Substitutions in a minibinder against an Rrf2 family regulator

The target is an Rrf2 family transcriptional regulator from Bacteroidota.

Target sequence: MNNVQFATYLHILVLLELNEGSLLSSSYISESININAAIVRKAVGELRQAGLVESKEGKGGGTRLSKAAKEILLSDIYKVINGVSILGKTNSPNPKCPIGKQINSHIIHLYSETEKSLVNHLQKITLEEFAGQFI

Starting minibinder, 65 residues: SDELMRRIVATYQEIAQRLGVQGGSPLFKEIWAARRALKALVREGVPPDEVRRAIEEFRRRYLGQ

Predicted starting complex, target first:
């Protein structure tokens, strides 16, 4: 998992909530996060595919939330991230080793239980609540 | 409407800026809650003139005469 994906999504969404009523450009967002605008556009695309934002193309265009921030859970943002567990990938251990052939099934189970706890925590926090910490 | 939302956001930002509101302060939490309440009026379909009056009341309360 890319370590900055969640932070990037959350930062984008906070900007959109704090500026509700306006469409925000990729360049405005990229200046705030201090990342390349192309990375912002990719992240916006992923958020749009997940139904969290909508965009208008062309002059005067930009991005806005697709639904009220009080209806967006931080766990909804986490679920946009596809790929490996937050704890990372597993190795490909030696199948001739008794431990090596068994360890990944136990690690995968451990990762799954850990991720459930993370999701349970994040689902208690709305984007609106989180954004209420900023001026 | 988008225009009313923009007015609410702009009024909130003006208040926070002019009063030097610090993050996490009681005043910050107060004006954030007011911002949220004003946005709720827009979403509930309260008539625009009524929302505009509420926005002006919000501005006047903190920026005064």
């Amino acid at each position: 998992m890319n370590n900055v994906q969640f932070a990037t999504y959350l930062h984008i969404l906070v900007l959109l909530e704090l500026n509700e009523g306006s469409l925000l450009s990729s360049s405005y967002i990229s200046e705030s996060i201090n990342i390349n605008a192309a990375i912002v556009r990719k992240a916006v695309g992923e958020l749009r595919q997940a139904g969290l934002v909508e965009s208008k193309e062309g002059k005067g265009g930009g991005t806005r939330l697709s639904k009220a921030a009080k209806e967006i859970l931080l766990s909804d943002i986490y679920k946009v991230i596809n790929g490996v567990s937050i704890l990372g990938k597993t190795n490909s251990p030696n199948p001739k080793c008794p431990i090596g052939k068994q360890i990944n099934s136990h690690i995968i189970h451990l990762y799954s239980e850990t991720e459930k706890s993370l999701v349970n925590h994040l689902q208690k926090i709305t984007l609106e609540e989180f954004a209420g910490q900023f001026i | 409407s988008d225009e009313l939302m923009r007015r609410i956001v702009a009024t909130y930002q003006e208040i926070a800026q002019r009063l030097g509101v610090q993050g996490g302060s009681p005043l910050f939490k107060e004006i954030w809650a007011a911002r949220r309440a004003l946005k709720a009026l827009v979403r509930e379909g309260v008539p625009p003139d009524e929302v505009r009056r509420a926005i002006e009341e919000f501005r006047r309360r903190y920026l005064g005469q």

The target's site combines acidic side chains (Glu17, Glu20, Glu128), basic ones (Arg64, Lys70) and nonpolar ones, including Leu18, Ala68, Phe134 and Ile135. All structures and binding effects described here are computed predictions, not measurements. Each mutant is made from the running best and compared with it, beginning with the starting design.

1. The sequence containing Asp2Glu+Arg36Met is predicted to bind more loosely. An acid on binder helix 1 lengthens, and a positive side chain on helix 2 becomes nonpolar. Neither the start nor this mutant can be placed reliably on the target, so contacts offer no explanation.

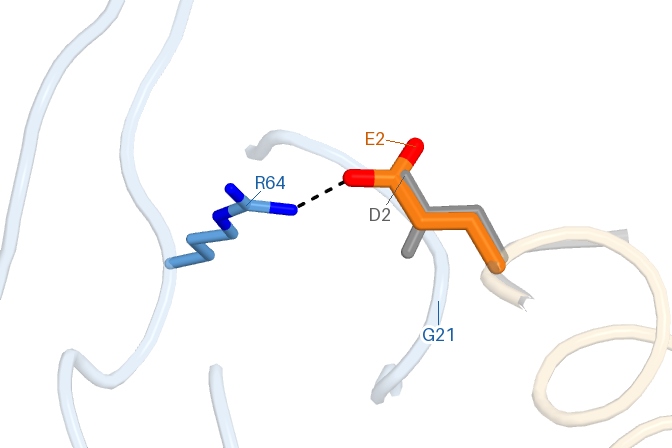
Asp2Glu is shown with target Gly21 and Arg64, with the old side chain gray, the new one orange and target residues blue, as in all close-ups. Each close-up shows one of several predicted models, with close polar atoms joined by dashes; the description keeps to bonds found in a majority of the models.

2. Next is Arg35Leu, and predicted affinity worsens. Leucine removes a charge and hydrogen-bond donors from binder helix 2. These might matter near the target's glutamates, but the binding geometry is uncertain.

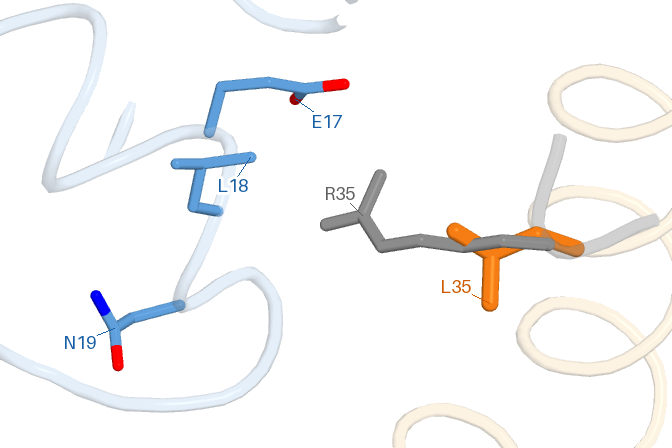
Arg35Leu is shown with target Glu17, Leu18 and Asn19.

3. Against the target, the Val9Asn+Lys39Leu form is expected to perform worse than the running best. Binder helix 1 gains a polar amide while helix 2 loses a positive charge. No dependable pose shows what either does.

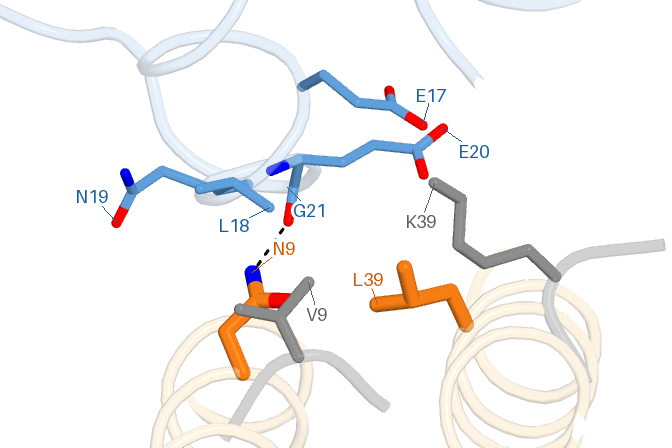
Val9Asn+Lys39Leu is shown with target Glu17 through Gly21.

4. Introduced into the binder, Met5Asn+Lys39Tyr compromises computed affinity. A flexible nonpolar side chain on helix 1 becomes short and polar, and an aromatic ring replaces a charge on helix 2. Placement remains uncertain, and the two effects cannot be separated.

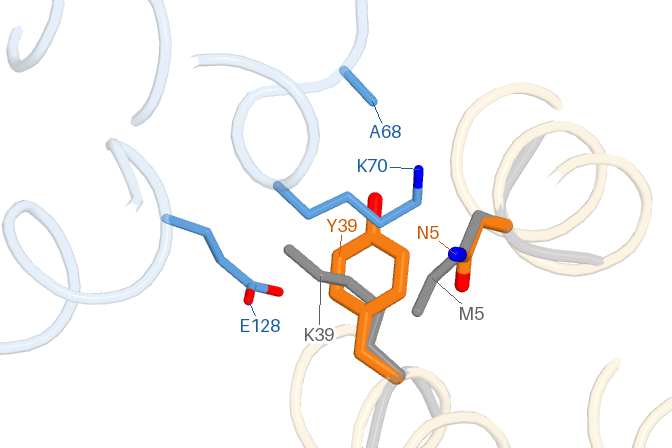
Met5Asn+Lys39Tyr is shown with target Ala68, Lys70 and Glu128, with the old binder overlaid on the new pose.

5. Here is what Arg35His+Arg43Tyr does to this binder: it lowers predicted affinity. Two helix 2 arginines give way to less flexible, largely uncharged rings. There is no trustworthy pose, and either substitution could be responsible.

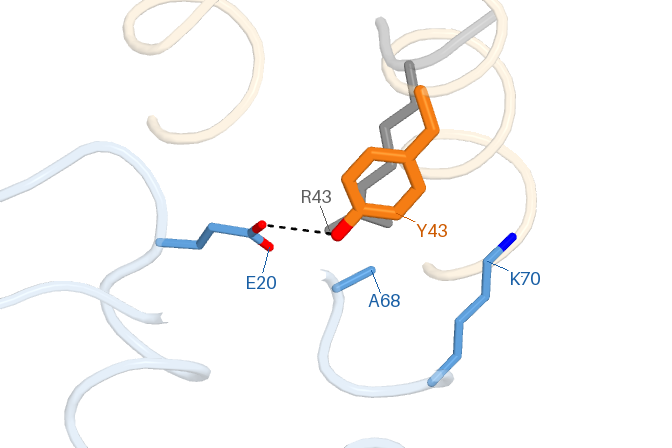
Arg43Tyr is shown with target Glu20, Ala68 and Lys70.

6. The mutant containing Phe28Ile+Arg35Ser is modelled as binding more loosely. Binder helix 2 trades an aromatic ring for a branched chain, and a long cation for a small hydroxyl group. Again, no reliable contacts explain the result.

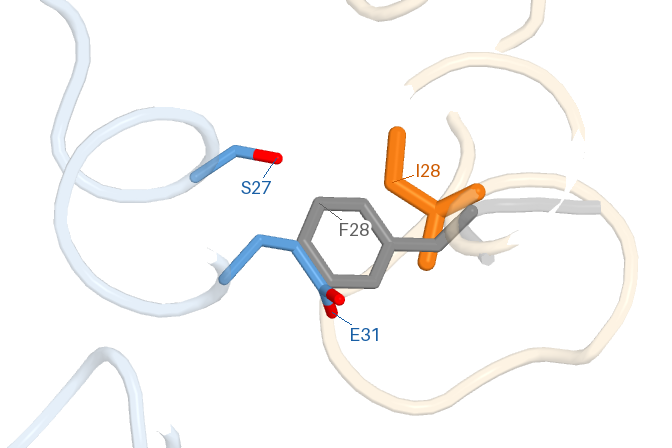
Phe28Ile is shown with target Ser27 and Glu31, with the old binder overlaid on the new pose.

7. With Arg35Ala, predicted affinity worsens. The side chain shrinks to a methyl group, and the pose stays unresolved. Every mutant lacking binder Arg35 has fared worse, including both single substitutions, which suggests that its reach or charge matters. The start remains the running best.

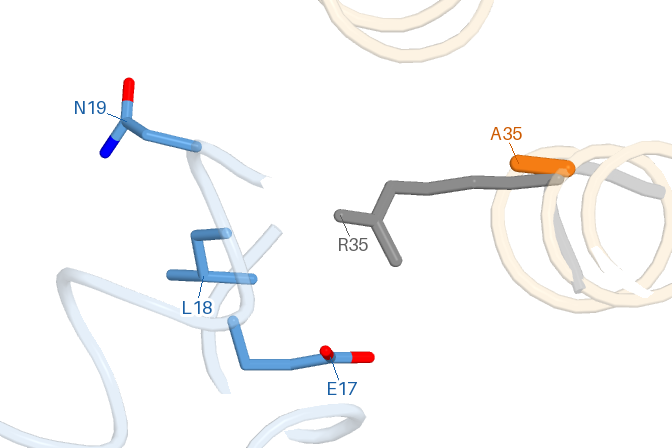
Arg35Ala is shown with target Glu17, Leu18 and Asn19.

8. The Arg36Gln form is predicted to perform better than the running best. The binder now adopts a credible pose, in which Gln36 on helix 2 hydrogen-bonds to target Glu17 and Glu128 and rests against the latter. A compact amide may fit between these acids better than bulky arginine, while offering donors that methionine lacks. Arg36Gln is carried forward.

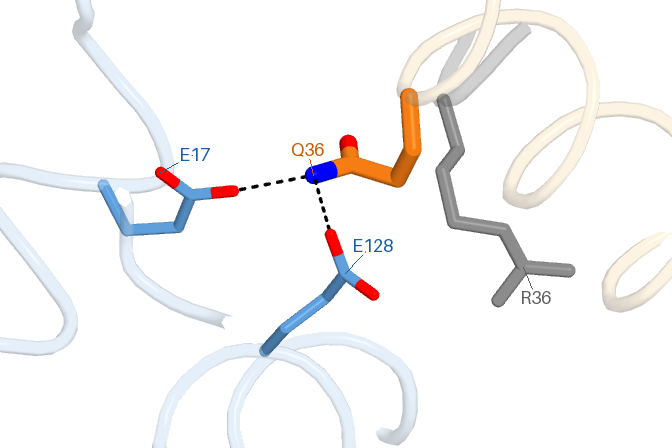
Arg36Gln is shown with target Glu17 and Glu128.

9. Introduced into helix 1, Met5Phe+Val9Asn roughly conserves computed affinity. Phenylalanine lies against target Glu20, as methionine does. Where valine only grazes target Leu18 and Glu20, asparagine hydrogen-bonds to the Leu18 backbone, but binder Trp32 loses its packing against target Glu128. Gain and loss may cancel, and the pair is not kept.

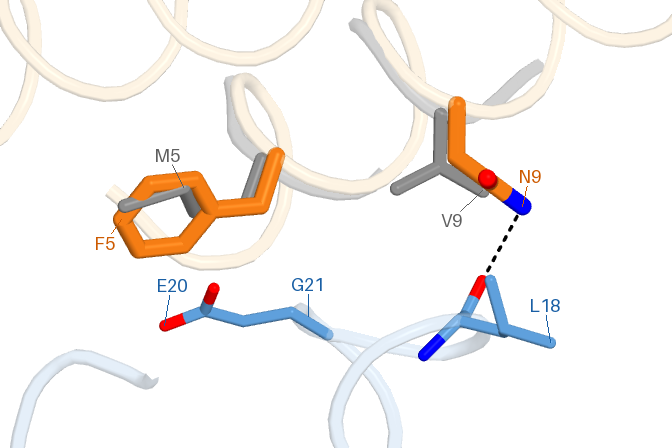
Met5Phe+Val9Asn is shown with target Leu18, Glu20 and Gly21.

10. Here is what Arg43Tyr does alone: it raises predicted affinity. On binder helix 2, a salt bridge to target Glu20 becomes a hydrogen bond, while contact with target Ala68 persists. The stiffer ring may present its polar group at less cost in flexibility. Mutant 5 may therefore have suffered from Arg35His, although its background differs. Tyr43 joins the running best.

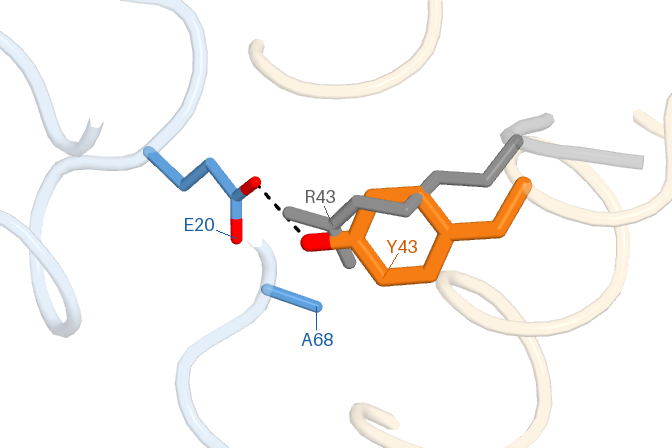
Arg43Tyr is shown with target Glu20 and Ala68.

11. The sequence containing Arg6Lys+Tyr43Thr is expected to bind more loosely. On helix 1, lysine touches target Gly21 and Ser22 but lacks arginine's hydrogen bond to the Gly21 backbone. Threonine gives up tyrosine's contacts with target Glu20 and Ala68, and binder Trp32 loses contact with target Glu17. Shorter reach at either position could be the cause.

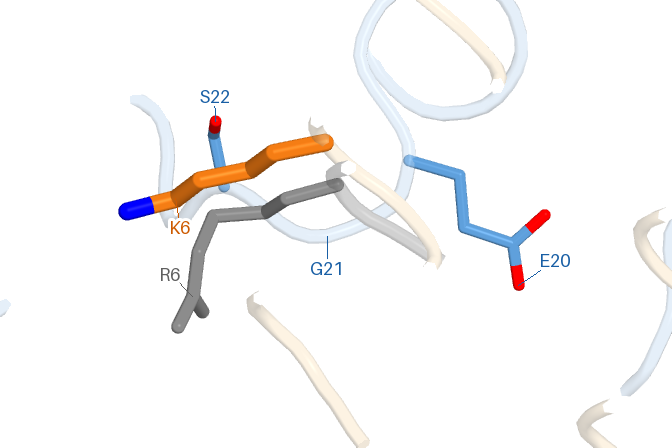
Arg6Lys is shown with target Glu20, Gly21 and Ser22.

12. With Gln36Ser, predicted affinity is about maintained. Serine keeps the hydrogen bond to target Glu128 but not to Glu17. Binder Trp32 and Arg35 lose contacts with target Glu17 and Leu18, respectively. Perhaps in compensation, binder Val9 meets target Glu20 and binder Lys39 forms a salt bridge with target Glu128. The running best retains Gln36.

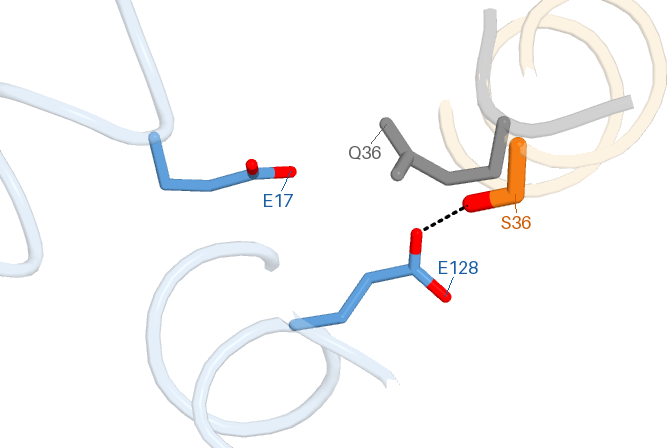
Gln36Ser is shown with target Glu17 and Glu128.

13. Against the target, the Met5His form is computed to perform worse than the running best. Histidine still lies against target Glu20. Binder Ala16 and Lys39 gain contacts with target Ile135 and Glu20, respectively, while binder Trp32 loses target Glu17. These shifts do not clearly explain the decline, though a nonpolar preference at position 5 would also fit mutants 4 and 9.

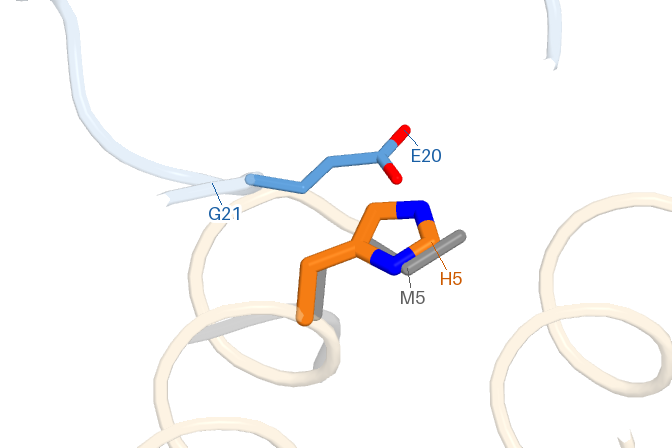
Met5His is shown with target Glu20 and Gly21.

14. Introduced into the binder, Tyr43Gly compromises modelled affinity. The hydrogen bond to target Glu20 and the packing against target Ala68 both vanish. Like threonine, glycine probably cannot span the gap, and it may also loosen helix 2. Tyr43 stays.

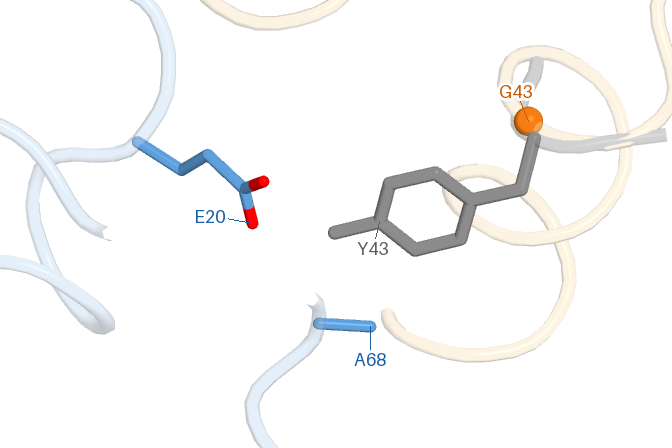
Tyr43Gly is shown with target Glu20 and Ala68.

15. Here is what Gly23Pro does: it leaves predicted affinity about unchanged. In the loop after binder helix 1, proline settles against target Ile135, which glycine only brushes. The added nonpolar contact brings no evident benefit, and proline is not carried forward.

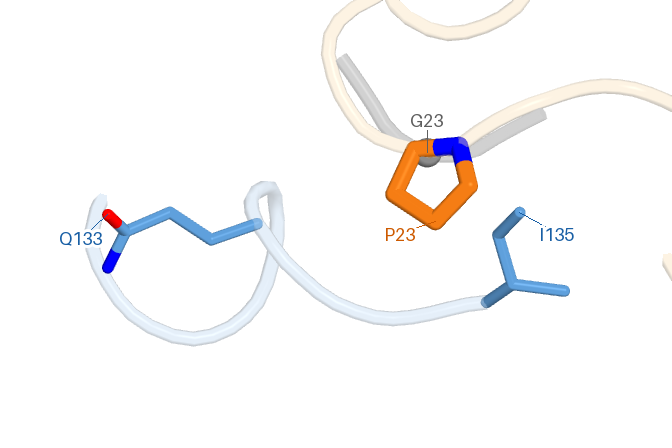
Gly23Pro is shown with target Gln133 and Ile135.

16. The sequence containing Gly23Ser+Phe28Met is predicted to bind more tightly. Ser23 gives the binder loop a hydrogen bond to the backbone of target Gln133. On helix 2, Met28 keeps phenylalanine's contacts with target Gln133, Phe134 and Ile135 but not Gly132. The new bond or the more adaptable side chain could account for the gain, and both substitutions are kept.

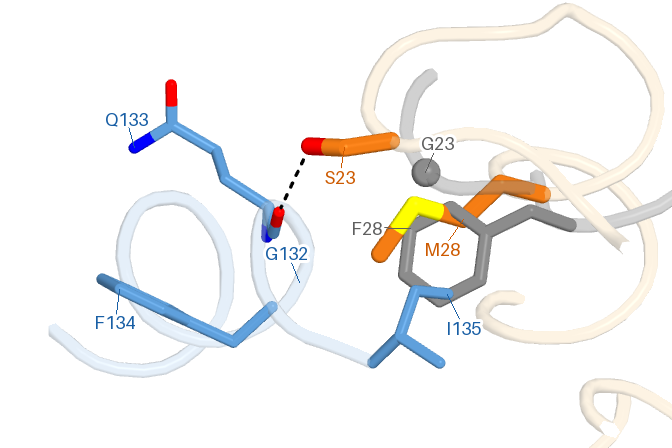
Gly23Ser+Phe28Met is shown with target Gly132 through Ile135.

17. Next is Met28Ala+Ala40Asp, both on helix 2, and predicted affinity improves. Ala28 gives up methionine's packing and only skims target Ile135. Asp40 forms a salt bridge with target Lys70, where alanine has no lasting contact. The charge pair plausibly outweighs the lost packing, but alanine also favors helices, and neither substitution is tested alone. Both are carried forward.

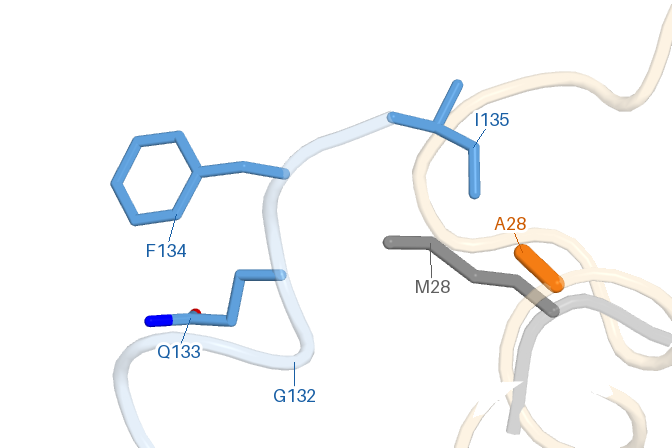
Met28Ala is shown with target Gly132 through Ile135.

18. The Ala16Arg+Ala28Gly form is predicted to perform far worse than the running best. Position 16 on helix 1 still presses against target Ile135 and position 28 still grazes it, but binder Trp32 loses its hydrogen bond to the backbone of target Glu128. Arginine may crowd a nonpolar contact, or glycine may destabilize the helix carrying Trp32. Neither is kept.

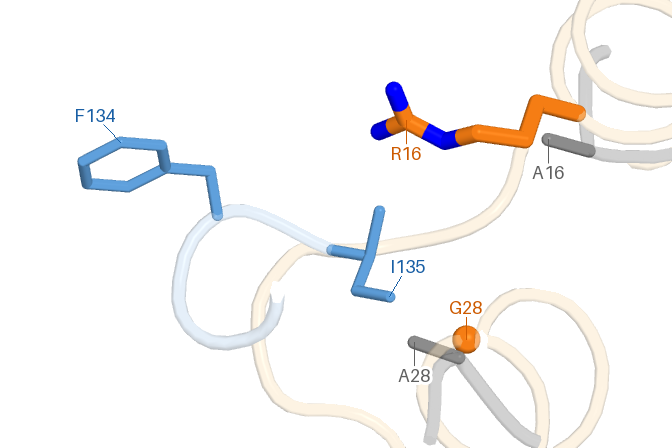
Ala16Arg+Ala28Gly is shown with target Phe134 and Ile135.

The best design overall is mutant 17, which differs from the start by Gly23Ser+Phe28Ala+Arg36Gln+Ala40Asp+Arg43Tyr. Its predicted binding is far better than the start's, and its interface is modelled with confidence.

Final sequence: SDELMRRIVATYQEIAQRLGVQSGSPLAKEIWAARQALKDLVYEGVPPDEVRRAIEEFRRRYLGQ

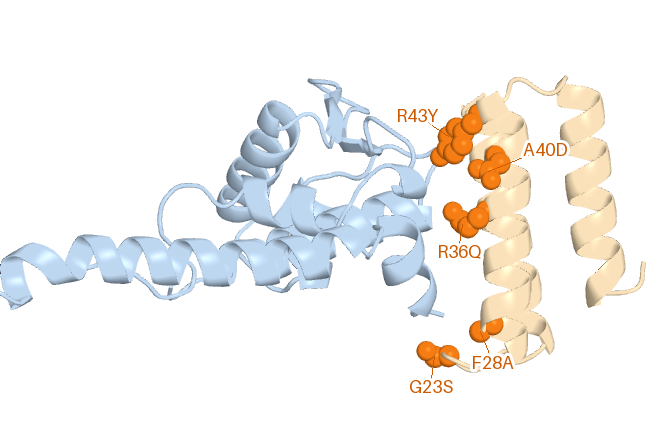
The final complex is shown with the target pale blue, the binder pale orange and side chains that differ from the start as orange spheres.

The predictions favor a binder whose helix 2 combines an aromatic anchor with well-placed polar groups. Binder Trp32 nestles among target Glu17, Leu18, Glu128, Ala131 and Gly132. Binder Arg35 forms a salt bridge with target Glu17 and hydrogen-bonds to the target backbone at Glu17 and Leu18, which may explain why replacing it fares poorly. The target's glutamates also suit a neutral donor at binder position 36 (glutamine or serine), lysine at 39 and tyrosine at 43. Aspartate at 40, facing target Lys70, is favored together with alanine at 28.

Helix 1 and the loop complete the modelled interface. Binder Asp2 pairs with target Arg64, binder Arg6 bonds to the backbone of target Gly21, and binder Met5 and Val9 lie against target Glu20. Binder Ala16 and Val21 offer nonpolar surface to target Ile135, while binder Ser23 bonds to the backbone of target Gln133.

The predictions argue against replacing binder Arg35, and against arginine at 36, histidine at 5 or a short side chain at 43. They weigh especially heavily against combining arginine at 16 with glycine at 28.